Biochemist: Which surface does this minibinder cover on its target, a bacterial LuxR family transcriptional regulator?

Target: MAEAPPTVFIIDDDDSLRRALERLLSAEGYAVETFASTEAYLARPPHDGLGCLLLDVAMPGIDGLALQARLARDADALPIVFLSGNADIPASVRAMKLGAVDFLTKPADDENLLAAIGAALGRRAAQLQGQARLAALSAREREVMRLVVQGLRNKQIAAQLGITEKTVKVHRAHVMEKTGARSLAELVRLVGGGGTGHQPGAV

Starting binder: MKKYHVKFSKKQQKFFIKLFEEFREELKEKGLDKSLKEFEELFEAYKKALKKKDYQQAFYNLIEMFKLVNRVLR

A model of the two together, with the target as the first chain:
């Protein structure tokens, strides 16, 4: 049967808006969790699986852009759709440059809101698929993969792991097969990026 | 009826024109022809909206161009 429904995390200090959004999104089949502040969101248990944030820009304390910046350090952070009471050009540009999926103004047309959430969940699904491909590797395959993406050749990998070059070639072929990577460049992107064009907080 | 007041200063207009020209060239360099066509349509609509001082439309096109760039270049 179907997997658990995707979760939309709503972070907005407006009670009536949170309730209206919860009704809309629940009717569309989403699980919904709401938070009146960014601090409350940060205190939540970790979430595994499909999800995204619907995030207000202007909030007391840690505002939406500050939360985005903090979350950008986490390669596994959920995609963000902003919902803002005004069309502030500097704020919107900063949000988009940091990788937000969309920036919508209040009141948001239901169709546009649902489309933005769909896009965010699509980005998350791709992120999770990449993680699952990497997780399917054995411990030895993962060791070989790490050394391959560092640029080591089979002889060097064999020496470092205490195995034969023949065994390295076998593990290397399995890494390529299990990840679906068709080239070293694809493998490097899968391991380093983990995402679909999100610019991680490198270093 | 609530109206969002959006304005693009002349400095902002010049800055974003230059930025979007750079994105267009990056799309060309990467051979992303389908995305390039979509980007060029948004960019022309953006410039047209600025000339008409339709800043709401310009803002919409600005966001859509960033969404496209984030999807295919980032």
């Amino acid at each position: 049967m179907a997997e658990a429904p995707p979760t939309v995390f709503i972070i907005d200090d407006d009670d009536s808006l949170r309730r209206a959004l919860e009704r809309l999104l629940s009717a569309e089949g989403y699980a919904v969790e709401t938070f009146a502040s960014t601090e409350a969101y940060l205190a939540r248990p970790p979430h595994d699986g499909l999800g995204c944030l619907l995030l207000d820009v202007a909030m007391p304390g840690i505002d939406g852009l500050a939360l985005q910046a903090r979350l950008a350090r986490d390669a596994d952070a959920l995609p963000i759709v902003f919902l803002s009471g005004n069309a502030d050009i500097p704020a919107s540009v900063r949000a988009m440059k940091l990788g937000a999926v969309d920036f919508l103004t209040k009141p948001a047309d239901d169709e546009n809101l649902l489309a933005a959430i769909g896009a965010a969940l699509g980005r998350r699904a791709a992120q999770l698929q990449g993680q699952a491909r990497l997780a399917a590797l054995s411990a030895r395959e993962r060791e070989v993969m790490r050394l391959v993406v560092q640029g080591l050749r089979n002889k060097q990998i064999a020496a470092q792991l205490g195995i034969t070059e023949k065994t390295v070639k076998v593990h290397r072929a399995h890494v390529m097969e299990k990840t679906g990577a068709r080239s070293l460049a694809e493998l490097v992107r899968l391991v380093g990026g983990g995402g679909t064009g999100h610019q991680p907080g490198a270093v | 009826m609530k109206k969002y007041h959006v304005k693009f200063s002349k400095k902002q207009q010049k800055f974003f024109i230059k930025l979007f020209e750079e994105f267009r060239e990056e799309l060309k360099e990467k051979g992303l022809d389908k995305s390039l066509k979509e980007f060029e349509e948004l960019f022309e609509a953006y410039k047209k909206a600025l000339k008409k001082k339709d800043y709401q439309q310009a803002f919409y096109n600005l966001i859509e161009m960033f969404k496209l760039v984030n999807r295919v270049l980032r």

Structural biologist: A largely nonpolar patch of helix, strand and loop, including Ile89, Val93, Met96 and Phe103, with the charged Lys97 and Asp102 alongside. The binder uses its opening loop and first and third helices. All structures and outcomes here are computed, not measured.

Biochemist: For the first step, is K2S with L62M predicted to be stronger, weaker or unchanged?

Structural biologist: Stronger, so both edits carry forward. In the binder's third helix, Leu62 only grazes target Val93, whereas Met62 packs against Ile89 and Val93, and neighbouring Ile63 gains target Phe103. Loop position 2 makes no steady contact either way, so methionine's flexible reach is the likelier cause.

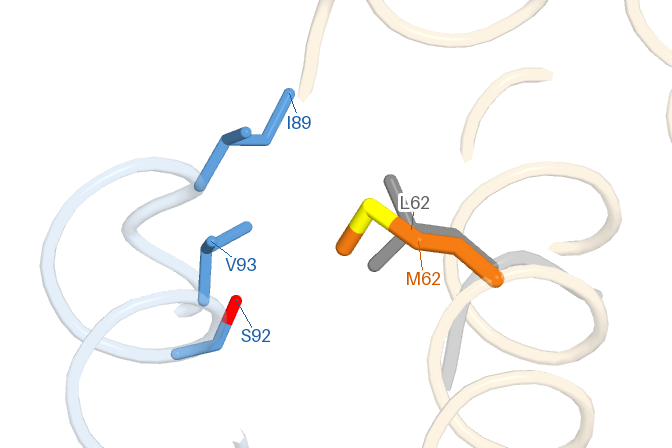
L62M beside target Ile89, Ser92 and Val93, with the old side chain gray, the new orange and the target blue. The close-ups each come from a single predicted structure, whose polar contacts are dashed; the text follows the consensus of the predictions, so the two can differ.

Biochemist: Are F16I, I63V and N70E tolerated without loss of predicted affinity?

Structural biologist: No, it drops, and the running best stays. In the first helix, Ile16 scarcely reaches target Ile89 and Val93, which Phe16 covers. Val63 contacts target Met96 instead of Phe103. Glu70 trades a hydrogen bond to Met96's backbone for a salt bridge with target Arg123. New packing elsewhere apparently cannot compensate.

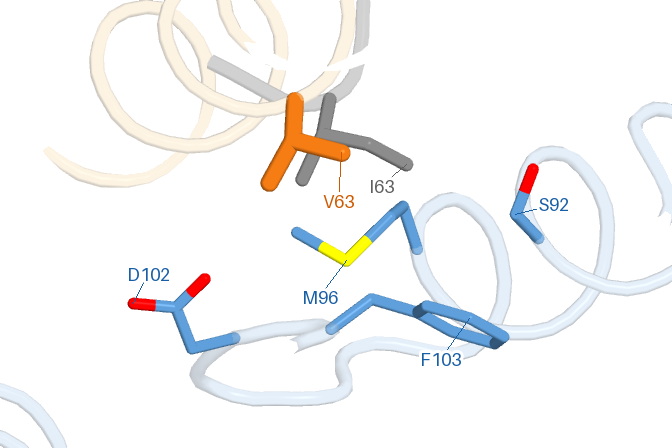
I63V beside target Met96, Asp102 and Phe103.

Biochemist: Will F59S, M62Q and K67Q let the binder engage more strongly?

Structural biologist: No, far less strongly in the prediction, with no reliable placement. In the running best, Phe59 covers target Ala87, Ile89, Ser92 and Phe103, while Lys67 lies against Met96 and forms a salt bridge with Asp102. Making 59 and 62 polar and neutralizing 67 probably sacrifices both packing and charge pairing.

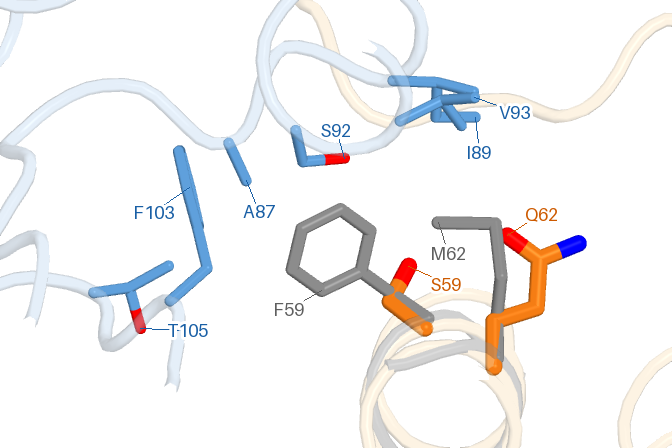
F59S and M62Q overlaid on the earlier pose, near target Ile89, Val93 and Phe103.

Biochemist: Would ordering K7R with I63A give me a better binder?

Structural biologist: No, a much worse one is predicted, and its position is uncertain. The binder's loop residue Lys7 only brushes target Ile89, and arginine keeps its charge. I suspect Ala63 more, as it seems too short to reach target Phe103.

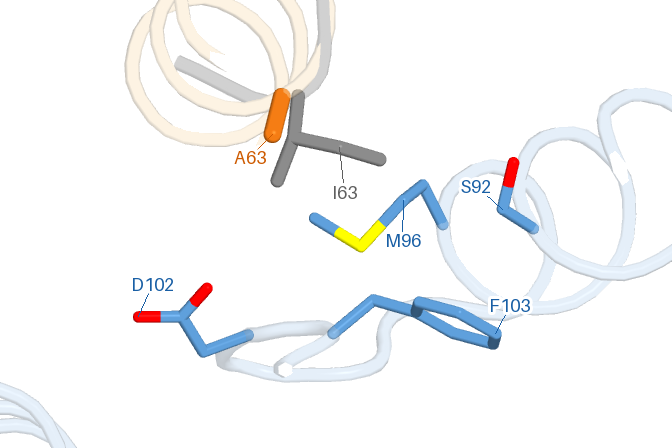
I63A overlaid on the earlier pose, near target Met96 and Phe103.

Biochemist: Does I63A with F66A outperform the running best?

Structural biologist: No, it is predicted to fall far behind, without settling on the target. Binder Phe66 normally rests on target Val93 and Met96, so two alanines would hollow out the third helix's contact face. Since I63A recurs, Phe66's own contribution remains unclear.

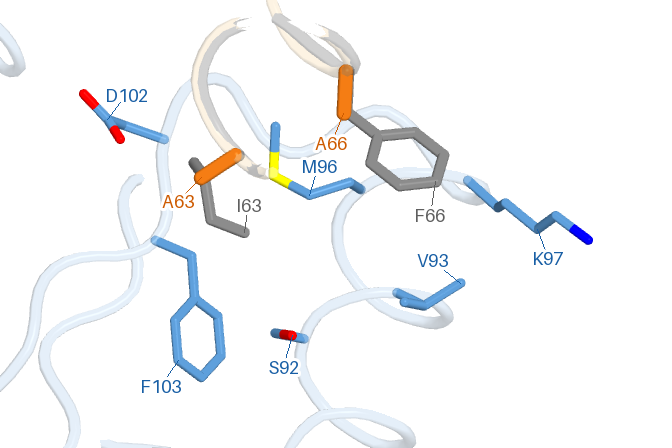
F66A and I63A overlaid on the earlier pose, near target Val93, Met96 and Phe103.

Biochemist: Stronger, weaker or unchanged for Q12M, M62I and I63Q?

Structural biologist: Much weaker, by prediction, with no trustworthy arrangement. Binder Gln12 has little contact with target Ile89 to lose. Branched Ile62 may lack methionine's reach, and Gln63 would bring a polar amide against target Phe103.

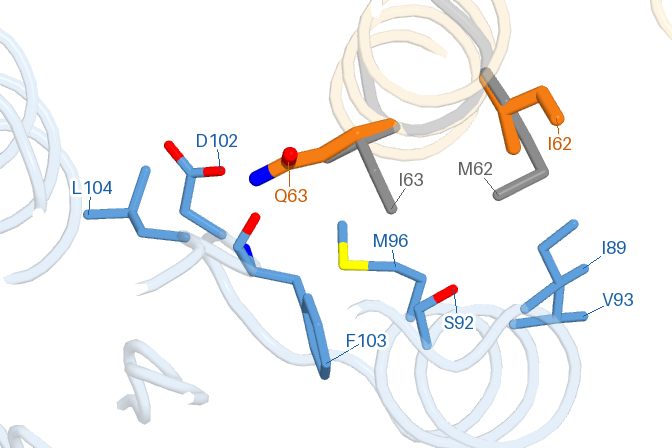
I63Q and M62I overlaid on the earlier pose, near target Ile89, Val93 and Phe103.

Biochemist: Does affinity survive Y4E, I63M and K67Y?

Structural biologist: No, predicted affinity falls sharply, and the docking is doubtful. Glutamate removes the binder loop's ring that lies on target Asn86, methionine reshapes the contact with Phe103, and tyrosine cannot form a salt bridge with Asp102. Any could contribute.

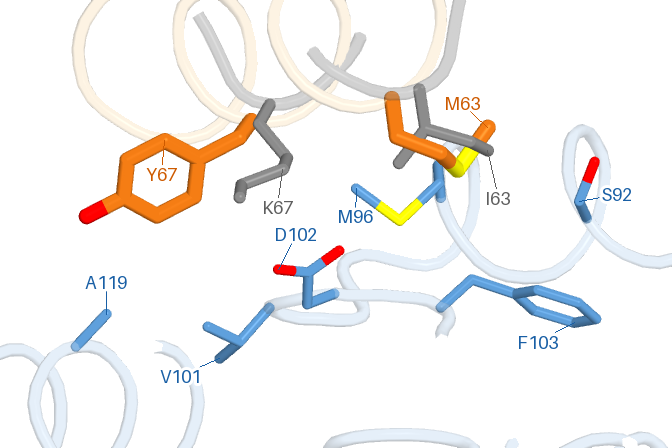
I63M and K67Y near target Met96, Asp102 and Phe103.

Biochemist: Will F16I, K67F and N70R tighten the grip?

Structural biologist: No, the modelled grip is far looser, with no convincing complex. The binder gives up its ring over target Ile89 and Val93, its charge opposite Asp102, and the asparagine bonded to Met96's backbone. Arg70 might also be repelled by target Arg123.

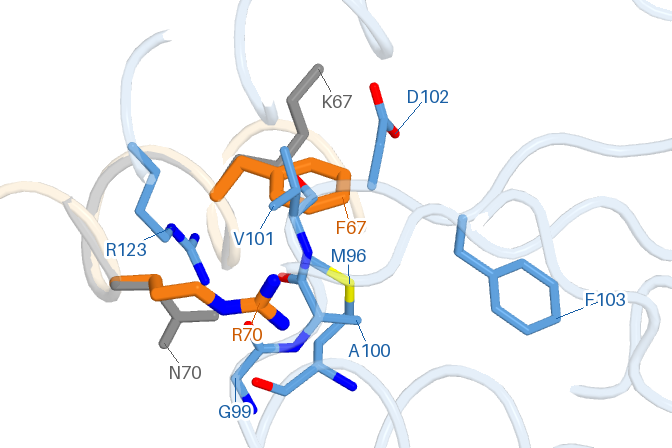
N70R and K67F overlaid on the earlier pose, near target Met96, Asp102 and Arg123.

Biochemist: Would I get a better binder from F8Y, K67V and N70F?

Structural biologist: No, expect a far worse one, with no dependable binding mode. Tyr8 adds a hydroxyl where the binder's loop packs on target Ile89. The side chains of Val67 and Phe70 cannot make the polar links to target Asp102 and Met96's backbone, which may matter more than added grease.

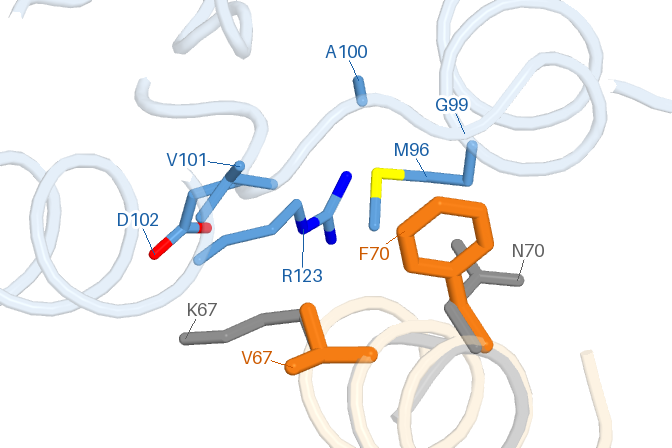
N70F and K67V overlaid on the earlier pose, near target Met96 and Asp102.

Biochemist: Is it fair to say I63M with K67L beats the running best?

Structural biologist: No, it trails badly in the prediction and cannot be placed reliably. Both side chains are nonpolar, but Met63 may fit target Phe103 less well, and Leu67 would leave target Asp102 without its partner.

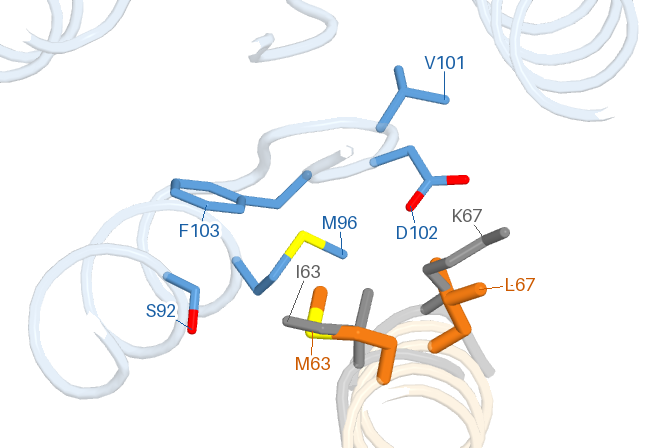
I63M and K67L near target Met96, Asp102 and Phe103.

Biochemist: Where do Y4F, F59W and K67G fall: stronger, weaker or unchanged?

Structural biologist: Far weaker in predicted binding, although this variant does dock. Phe4 shifts from target Asn86 to Ala87 and Thr105. Trp59 gains Thr105 and a hydrogen bond to Ser92 but loses Ile89. Gly67 hardly meets Met96, loses the salt bridge and may destabilize the helix. Binder Glu64 no longer sits near the like-charged Asp102, but that relief apparently falls short.

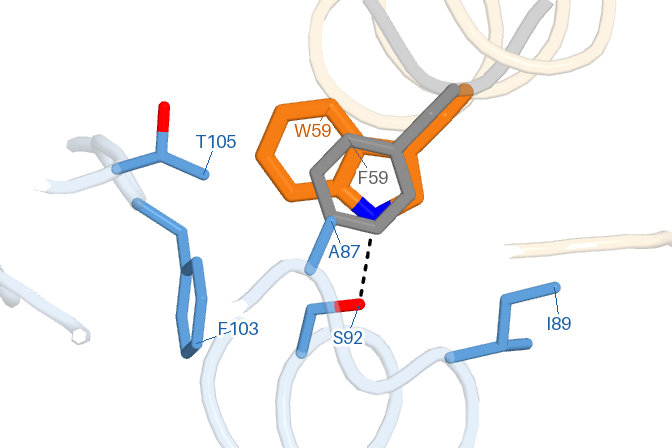
F59W among target Ala87, Ile89, Ser92, Phe103 and Thr105.

Biochemist: Can the binder tolerate Q12I, I63Y and N70L?

Structural biologist: No, computed affinity drops steeply, leaving the contacts uncertain. Ile12 replaces a marginal contact with target Ile89, Tyr63 may be too bulky against Phe103, and Leu70's side chain cannot hydrogen-bond to Met96's backbone.

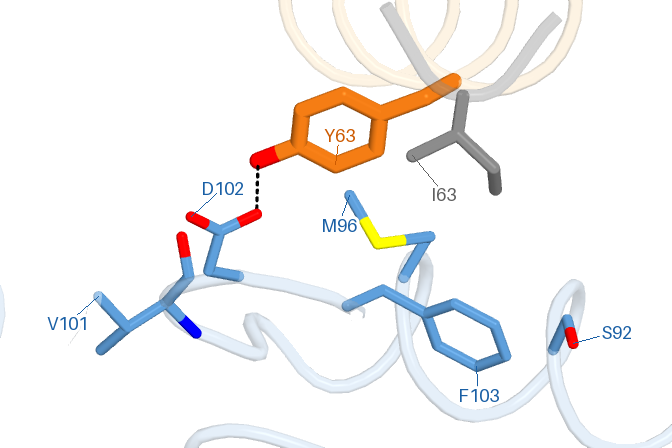
I63Y near target Met96, Asp102 and Phe103.

Biochemist: Will V6F, F8L and F59K strengthen engagement?

Structural biologist: No, it is predicted to be much weaker, with no settled orientation. All three original side chains pack on target Ile89, and Val6 and Phe59 also meet Ala87. The edits resize two loop contacts and put a charge against a nonpolar patch, plausibly disrupting the cluster.

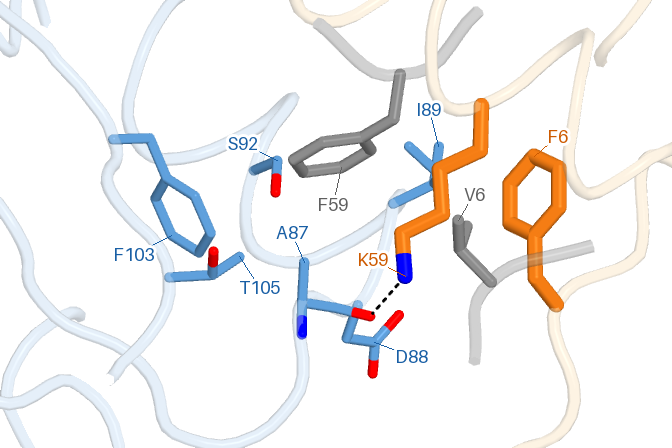
F59K and V6F near target Ala87, Ile89 and Phe103.

Biochemist: Would Y4V with N70L be a better binder to order?

Structural biologist: No, the prediction is far worse and offers no firm pose. Valine shrinks the contact with target Asn86, and leucine forfeits the bond to Met96's backbone. These outlying contacts may matter considerably, though this step cannot separate them.

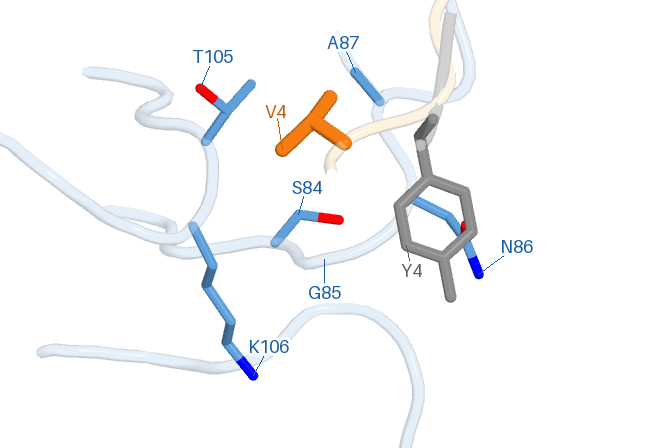
Y4V near target Asn86, Ala87 and Thr105.

Biochemist: Do M1Q, F15Y and F23Y outperform the running best?

Structural biologist: Yes, they are predicted to, and all three are kept. None of the original residues contacts the target steadily, nor does Gln1. From the first helix, Tyr15 now hydrogen-bonds to target Lys97 and Tyr23 brushes it, while Phe66 packs against it. Tyr15's hydroxyl is the likeliest contributor, though it is not isolated.

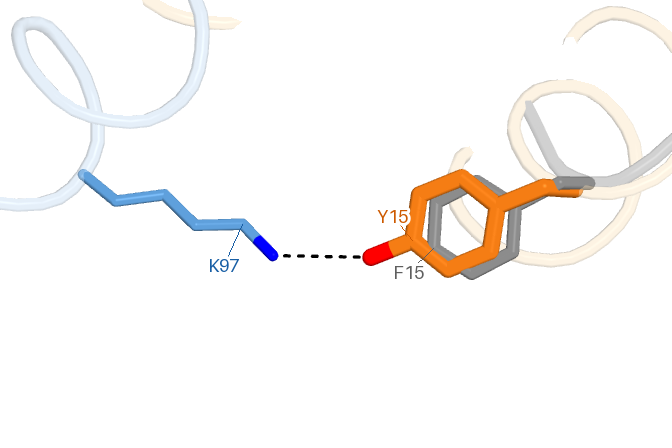
F15Y beside target Lys97.

Biochemist: Which design is best overall?

Structural biologist: The one carrying M1Q, K2S, F15Y, F23Y and L62M, predicted to bind far better than the start, with a confidently modelled interface: QSKYHVKFSKKQQKYFIKLFEEYREELKEKGLDKSLKEFEELFEAYKKALKKKDYQQAFYNMIEMFKLVNRVLR

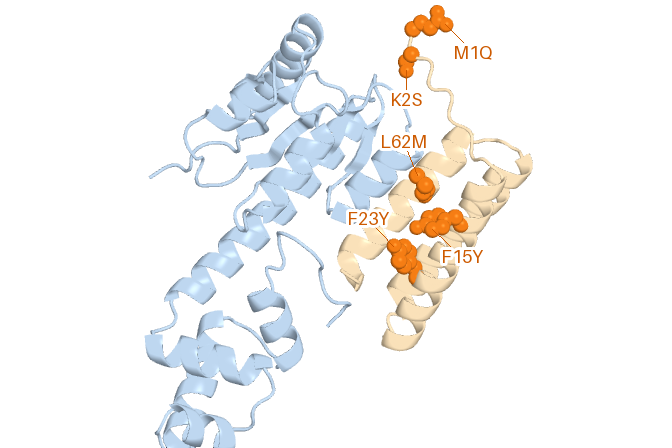
The final complex, with the target pale blue, the binder pale orange and changed side chains as orange spheres.

Biochemist: So what does this target want?

Structural biologist: The predictions favor close nonpolar packing with polar partners around it. On the binder, that means Val6, Phe8 and Phe16 around target Ile89, Phe59 spanning Ala87 to Phe103, Met62 on Val93, Ile63 on Phe103, and Phe66 over Val93 and Met96. Around these, keep Tyr4's ring on target Asn86, Lys67's charge opposite Asp102, Asn70's amide at Met96's backbone and Tyr15's hydroxyl toward Lys97. Avoid shrinking the central side chains, making them polar, or swapping the polar partners for greasy ones. Every variant altering binder position 59, 63, 67 or 70 fares worse, but edits always come in groups, so individual roles remain inferences.